# Refining a helical minibinder against a Bacillaceae DUF1934 protein

The starting design is a 70-residue minibinder whose three helices lie against the β-strands and neighbouring loops of its target, a DUF1934 domain-containing protein from Bacillaceae. All structures and binding outcomes here come from computation, not measurement.

Target: MCSQPVEQVPVKIKVKTDIRDGSSKDTFELTAFGQYYKKENARFLQYNEEMEEGTVKTIIKISDQDGLILRSGAVKMRLPFQMNKKLRGSYDTPYGVFETATLTKRLDHQFDEQTDIGSIDLLYEMSIQGANSGTYHLVITFQKEEEK

Starting design: ELSLVERLRLLLRHVSRKVKDKGPLAKAAIELGNAILDAIENGEYDEDDEDTKELIEYVIIKLAKYEIFQ

Modelled complex:
């Protein structure tokens, strides 16, 4: 009797985040190596980030109608996403505990089942402790790493 | 556990290391945070005053958004 775990595909991940607050915009880019997998009716992307306080593991869960970003390790974060709904989240850090709210304006995703290449386009308004903290535009692309 | 001033000081150090070459929003928040700390150290602001606490909390929130990303 053979029971197989969910297959995780090694991927190269590019994350671009724009934070817009009024007329000003900050852009952040990250290249990471991680894992992609499908489980039930959702797709998962996970990778590690190195922060001065230690390693942070990020898991991004995307289903047809919903998204979720979880971060753990040196910080603990839960950001839920659902189109046109303001959802509460949390962000626990060594420097403080923050209540968040996300109002999702776009949650587009494309996954190529043959090549394990995909993209996520997430646009949301962020509030921290009840204060509008800007509009976040998160674009993630990933592609299967091939060896040989 | 950590006072508001201590949290601001630690967060400023953290964000300054990560964001010093990034964008104008982060730079402005760091400058404001440092100015508040200087004013408290110089005795111009009282850290126990409610208006000062509100200002510190405002800056902490402005800096916290950069903690969400590297």
């Amino acid at each position: 009797m053979c029971s197989q775990p969910v297959e995780q595909v090694p991927v190269k991940i590019k994350v671009k985040t724009d934070i817009r607050d009024g007329s000003s915009k900050d852009t952040f880019e990250l290249t990471a190596f991680g894992q992609y997998y499908k489980k039930e009716n959702a797709r998962f992307l996970q990778y590690n980030e190195e922060m001065e306080e230690g390693t942070v593991k990020t898991i991004i869960k995307i289903s047809d109608q919903d998204g979720l970003i979880l971060r753990s390790g040196a910080v603990k974060m839960r950001l839920p996403f659902q189109m046109n709904k303001k959802l509460r989240g949390s962000y626990d850090t060594p420097y403080g505990v923050f209540e968040t709210a996300t109002l999702t304006k776009r949650l587009d995703h494309q996954f190529d089942e043959q090549t394990d290449i995909g993209s996520i386009d997430l646009l949301y308004e962020m509030s921290i402790q009840g204060a509008n903290s800007g509009t976040y535009h998160l674009v993630i692309t990933f592609q299967k790493e091939e060896e040989k | 556990e950590l006072s508001l001033v201590e949290r601001l000081r630690l967060l400023l150090r953290h964000v300054s290391r990560k964001v010093k070459d990034k964008g104008p929003l982060a730079k402005a928040a760091i400058e404001l945070g440092n100015a508040i700390l200087d004013a408290i150290e110089n005795g111009e602001y009282d850290e126990d005053d409610e208006d000062t606490k509100e200002l510190i909390e405002y800056v902490i929130i402005k800096l916290a958004k950069y903690e969400i990303f590297q």

On binder helix 1, Leu10, Leu11 and His14 gather around target Tyr95, while Arg17 pairs with target Glu52. Helix 2 sets Leu25 and the Ala26 backbone against target Asp26. Helix 3 runs across a hydrophobic patch formed by target Tyr91, Phe98 and Ile128, and just beyond it binder Phe69 reaches target Tyr136. This is our first working design.

## L25Y, Y66L and E67Q

Together, these mutations are predicted to be harmful. The variant cannot be placed reliably, so only the old contacts are known: binder Leu25 and Tyr66 both touch target Asp26, and binder Glu67 lies against target Tyr91. Disturbing either patch could account for the loss.

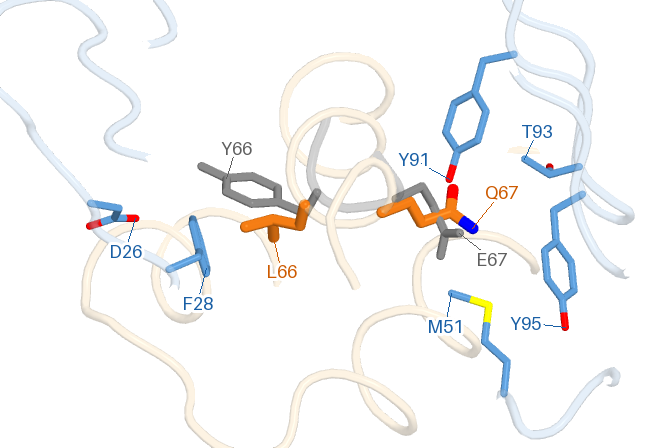
E67Q and Y66L, with old side chains in gray, new ones in orange, and target residues including Asp26, Phe28 and Tyr91 in blue. Dashes in these pictures mark polar contacts in a single prediction; the text counts only contacts that most of the models share.

## R17I and A64R

This pair underperforms in silico, again without a dependable pose. Isoleucine cannot reproduce the salt bridge from binder Arg17 to target Glu52. A64R puts a long, charged side chain where alanine meets target Phe98, plausibly a poor match for that hydrophobic patch.

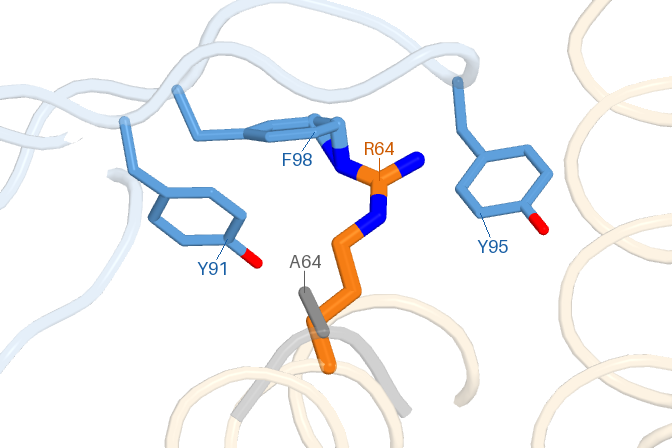
A64R beside target Tyr91, Tyr95 and Phe98.

## L25K and Y66T

Predicted affinity decreases with L25K and Y66T. Lysine might seem suited to target Asp21 and Asp26, but no trustworthy pose emerges to show such a pairing. Threonine, meanwhile, removes the binder ring that rests on target Phe28.

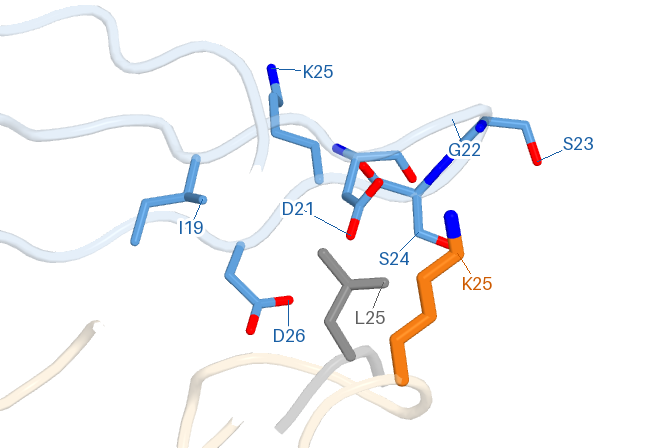
L25K near target Asp21, Ser24 and Asp26, with the variant superimposed on the earlier design's pose.

## H14Y and L25I

The result is a predicted loss, with an uncertain binding mode. H14Y replaces a hydrogen-bonding partner of target Glu53 and Tyr95, while L25I introduces β-branching, which helices generally accommodate less well. Either could be responsible.

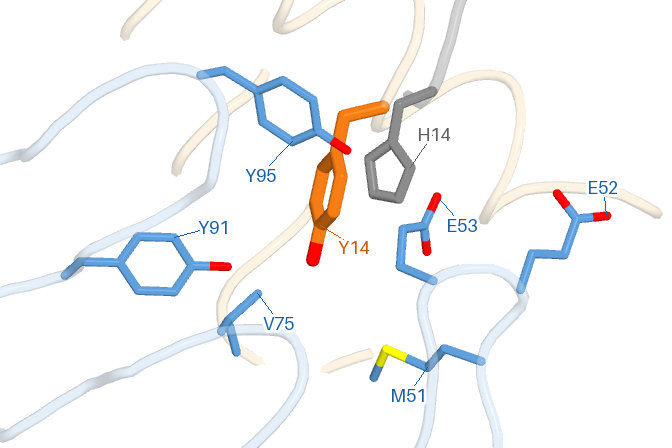
H14Y among target Met51, Glu52, Glu53 and Tyr95.

## Y66F and E67H

This variant outperforms the start in silico and becomes the working design. Binder Phe66 gives up the hydrogen bond to target Asp26, but stays against Asp26 and Phe28 and adds Ile19. Binder His67 keeps the backbone bond to target Tyr91, adds hydrogen bonds to Glu53 and Tyr91, and reaches Met51 and Tyr95. Histidine probably suits this acidic, aromatic neighbourhood better than glutamate, though its effect is not isolated.

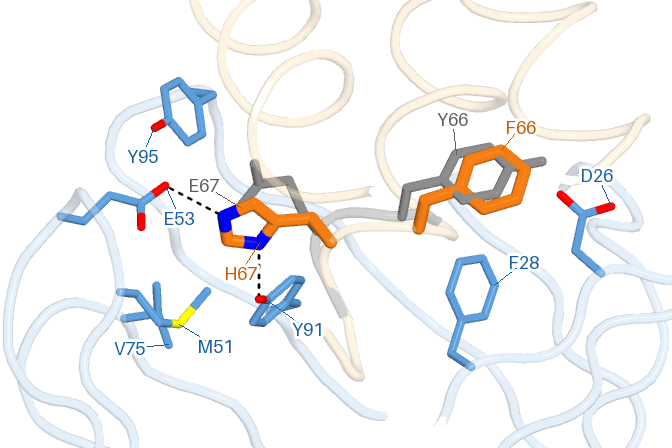
E67H and Y66F with target Asp26, Phe28, Glu53 and Tyr91.

## I61Q and Q70H

The combination is predicted to be harmful. Binder His70 settles against target Phe28 and Leu30, where glutamine only grazes the surface. However, binder Gln61 loses isoleucine's contact with target Ile128 and keeps only Gln129, so the lost hydrophobic packing may outweigh the terminal gain.

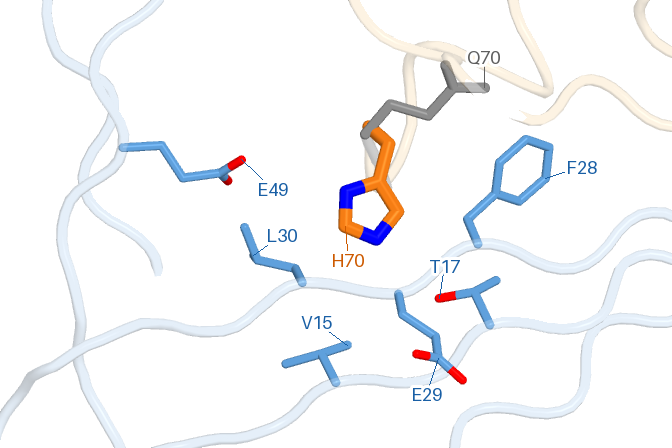
Q70H next to target Phe28 and Leu30.

## P24E and A64Y

Here predicted affinity decreases. Binder Glu24 gains a backbone hydrogen bond to target Asp26. Binder Tyr64 extends beyond alanine's contact with target Phe98 to Tyr91, Thr93 and Ile128, also bonding to the Tyr91 backbone. These richer contacts do not explain the loss.

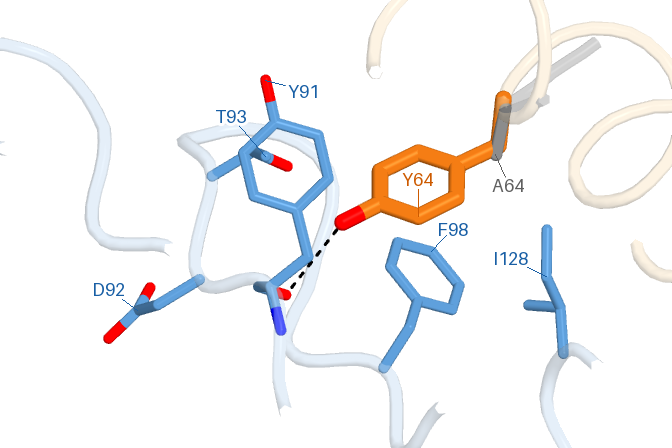
A64Y with target Tyr91, Thr93, Phe98 and Ile128.

## H14Y and A64I

This pair brings a large predicted gain, and both mutations are carried forward. Binder Ile64 spans target Tyr91, Phe98 and Ile128, where alanine reaches only Phe98. Binder Tyr14 trades contacts with target Glu53 and Tyr95 for packing against Met51. Better filling of the hydrophobic patch is the likelier explanation, since H14Y also appears in a losing variant, but the background and partner mutation differ there.

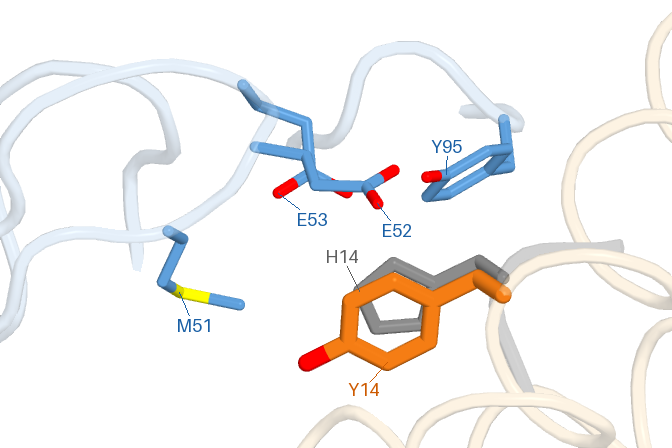
H14Y alongside target Met51, Glu52, Glu53 and Tyr95.

## G23D and F69M

The variant underperforms the new working design in silico. Binder Asp23 hydrogen-bonds to target Ser24 but brings its negative charge close to Asp26. Binder Met69 lies against target Ile19 and Asp26, abandoning phenylalanine's seat among target Ile69, Leu79, Tyr136 and Leu138. Repulsion and lost burial may both contribute.

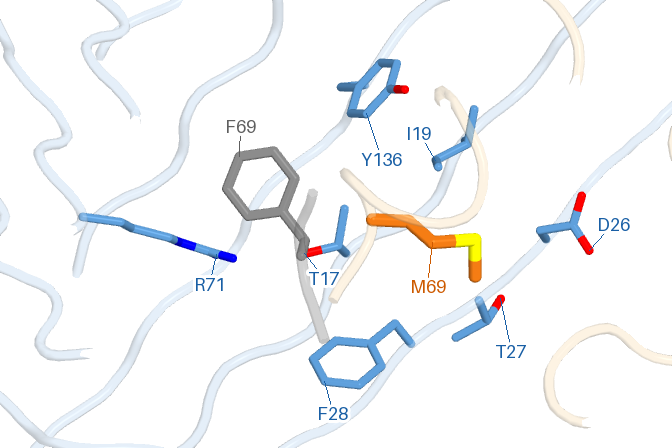
F69M with target Ile19, Asp26 and Tyr136.

## R7Q, L11F and P24F

Predicted affinity decreases sharply. Binder Gln7 largely loses arginine's contact with target Tyr95. Yet binder Phe11 adds target Phe98, and binder Phe24 adds a backbone bond to target Asp26. Elsewhere, binder Ile61 leaves target Gln129. The contacts hardly explain so large a loss, though removing proline's rigidity at the start of helix 2 might matter.

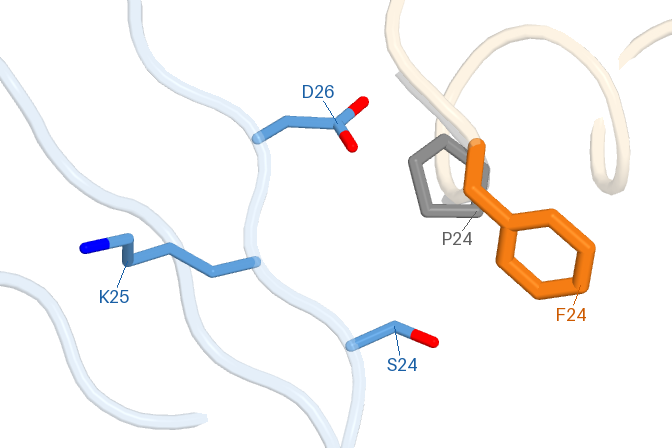
P24F beside target Ser24, Lys25 and Asp26.

## R7E, L25F and F69L

These mutations are predicted to be very harmful. Binder Glu7 still touches target Tyr95, but binder Leu69 only brushes the site that phenylalanine fills. Binder Phe25 loses target Ile19, Arg20 and Asp26, and binder Ala26 loses its backbone bond to Asp26. The salt bridge from binder Lys62 to target Asp21 also goes, suggesting that this whole edge loosens.

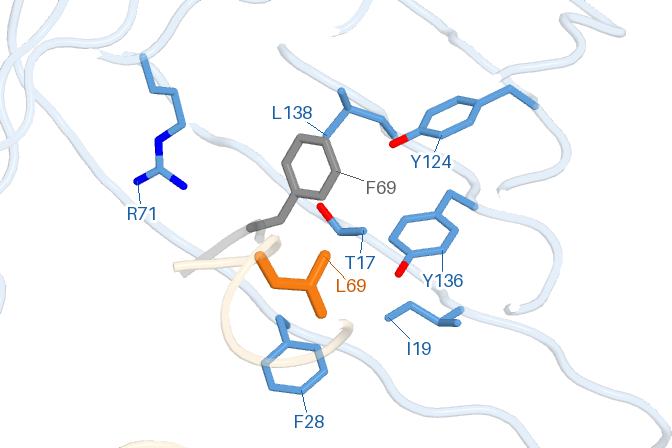
F69L amid target Thr17, Phe28, Tyr136 and Leu138.

## R17K and F69Y

The pair is predicted to be harmless, but offers no clear gain and is not kept. Binder Lys17 drops the salt bridge to target Glu52, and binder Tyr69 shifts to target Thr17 and Phe28. Unless opposing effects cancel, that bridge is dispensable and another aromatic ring is acceptable at 69.

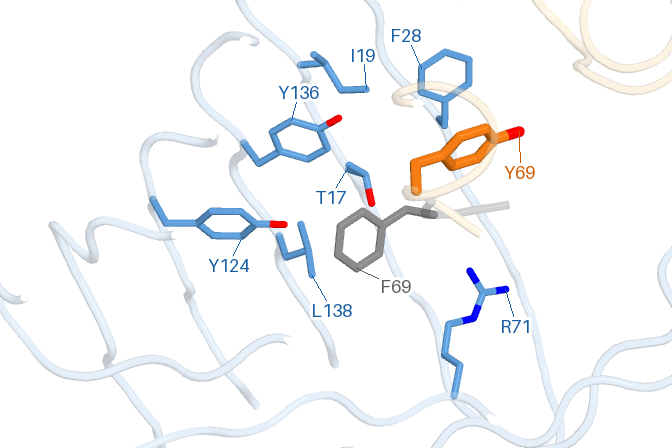
F69Y with target Thr17, Phe28 and Tyr136.

## L11F, Y14M and G23F

A large predicted loss follows. Binder Phe11 again reaches target Phe98, binder Phe23 finds target Phe28, and position 14 moves from target Met51 to Tyr95. Meanwhile, binder Arg7 and His67 both lose Tyr95, so the new side chains may be displacing useful packing around that ring.

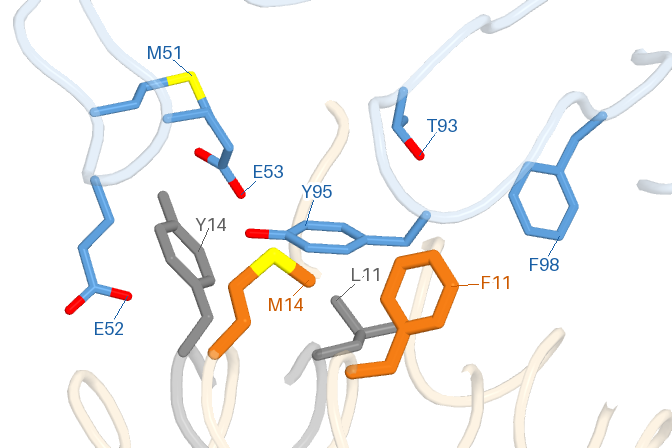
Y14M and L11F near target Met51, Tyr95 and Phe98.

## K65P and I68M

Predicted affinity increases, and both mutations join the working design. Binder Pro65 exchanges lysine's salt bridge to target Asp21 for contact with Ile128. Binder Met68 keeps the backbone bond to target Arg71 and the packing against Tyr91, though here it misses Met77. Proline usually disrupts helices, but may be tolerated this near the end of helix 3. Neither mutation is tested alone.

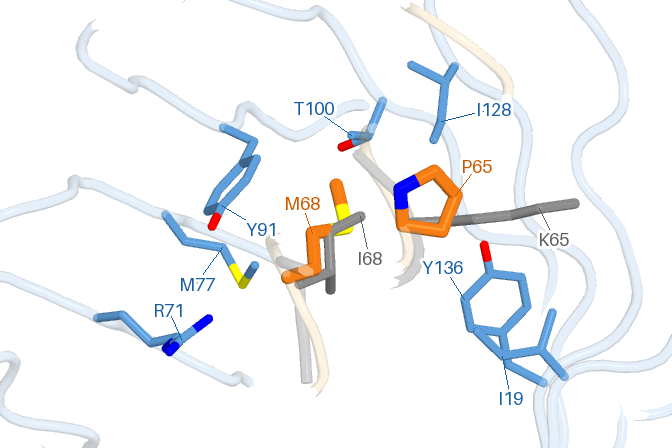
I68M and K65P with target Arg71, Met77, Tyr91 and Ile128.

## L10G and L25M

Predicted affinity is essentially unchanged, so the working design stays. Binder Gly10 nearly loses touch with target Tyr95. Binder Met25 reproduces leucine's contacts, including target Ile19 and the backbone bond to Asp26, which suggests that a flexible side chain of similar size fits here.

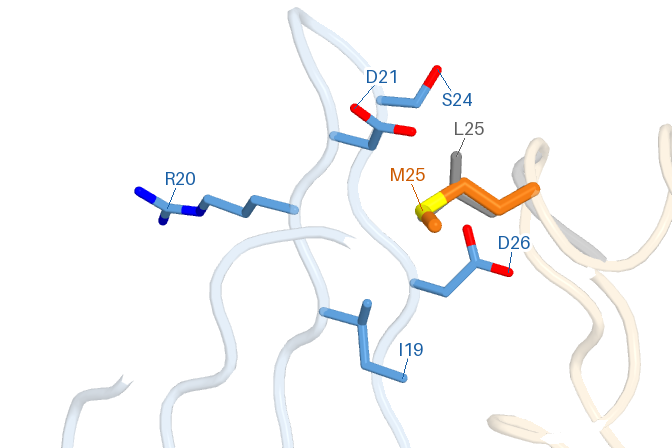
L25M against target Ile19, Asp21, Ser24 and Asp26.

## V19H, I60L and I61A

This set is predicted to be helpful and is kept. Binder His19 rests on target Phe28, which valine only skims. Binder Leu60 retains target Phe98, and binder Ala61 retains target Ile128 and Gln129. The smaller alanine may let helix 3 settle closer, since binder Tyr58 now meets target Ala131 and binder Lys62 leaves target Asp21 for the Asn132 backbone. The credit cannot be divided among the mutations.

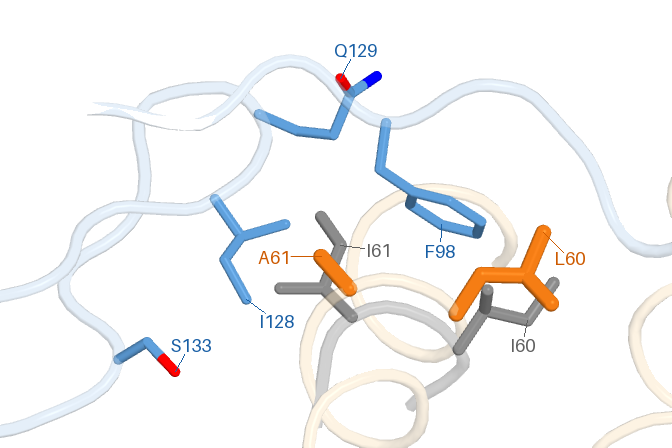
I61A and I60L beside target Phe98, Ile128 and Gln129.

## What this target wants from a binder

The best design carries H14Y, V19H, I60L, I61A, A64I, K65P, Y66F, E67H and I68M. It far outperforms the start in silico, and its interface is modelled with confidence.

Final design: ELSLVERLRLLLRYVSRKHKDKGPLAKAAIELGNAILDAIENGEYDEDDEDTKELIEYVLAKLIPFHMFQ

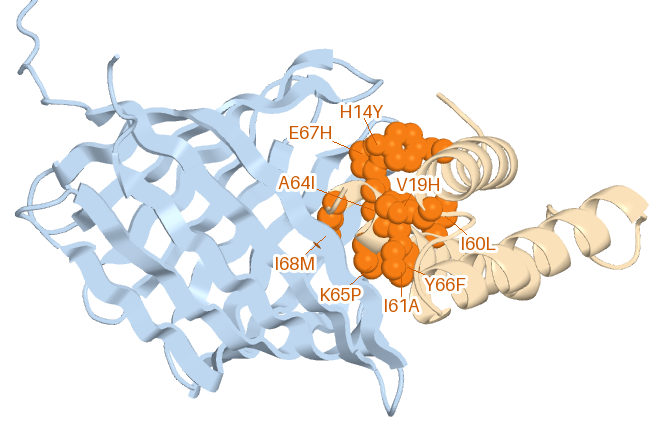
The final complex, with the target in pale blue, the binder in pale orange, and side chains that differ from the start as orange spheres.

The predictions favor a largely nonpolar helix 3 face over target Tyr91, Phe98 and Ile128, supplied by binder Leu60, Ala61, Ile64, Pro65 and Met68. Position 64 appears to want a medium aliphatic side chain. Nearby, they favor binder Phe66 and His19 against target Phe28, histidine at 67 to hydrogen-bond with target Glu53 and Tyr91, and an aromatic ring at 69.

On helix 2, they favor leucine or methionine at 25, with the backbone bonds to target Asp26 intact. On helix 1, binder Arg7 and Leu11 are best left against target Tyr95. Salt bridges to target Asp21 and Glu52 look negotiable.

Because mutations always come in groups, the warnings are provisional. The predictions lean against arginine or tyrosine at binder position 64, glutamine at 61, aliphatic replacements at 69, phenylalanine at 11, aspartate or phenylalanine at 23, replacing Pro24, and aromatic, charged or β-branched residues at 25.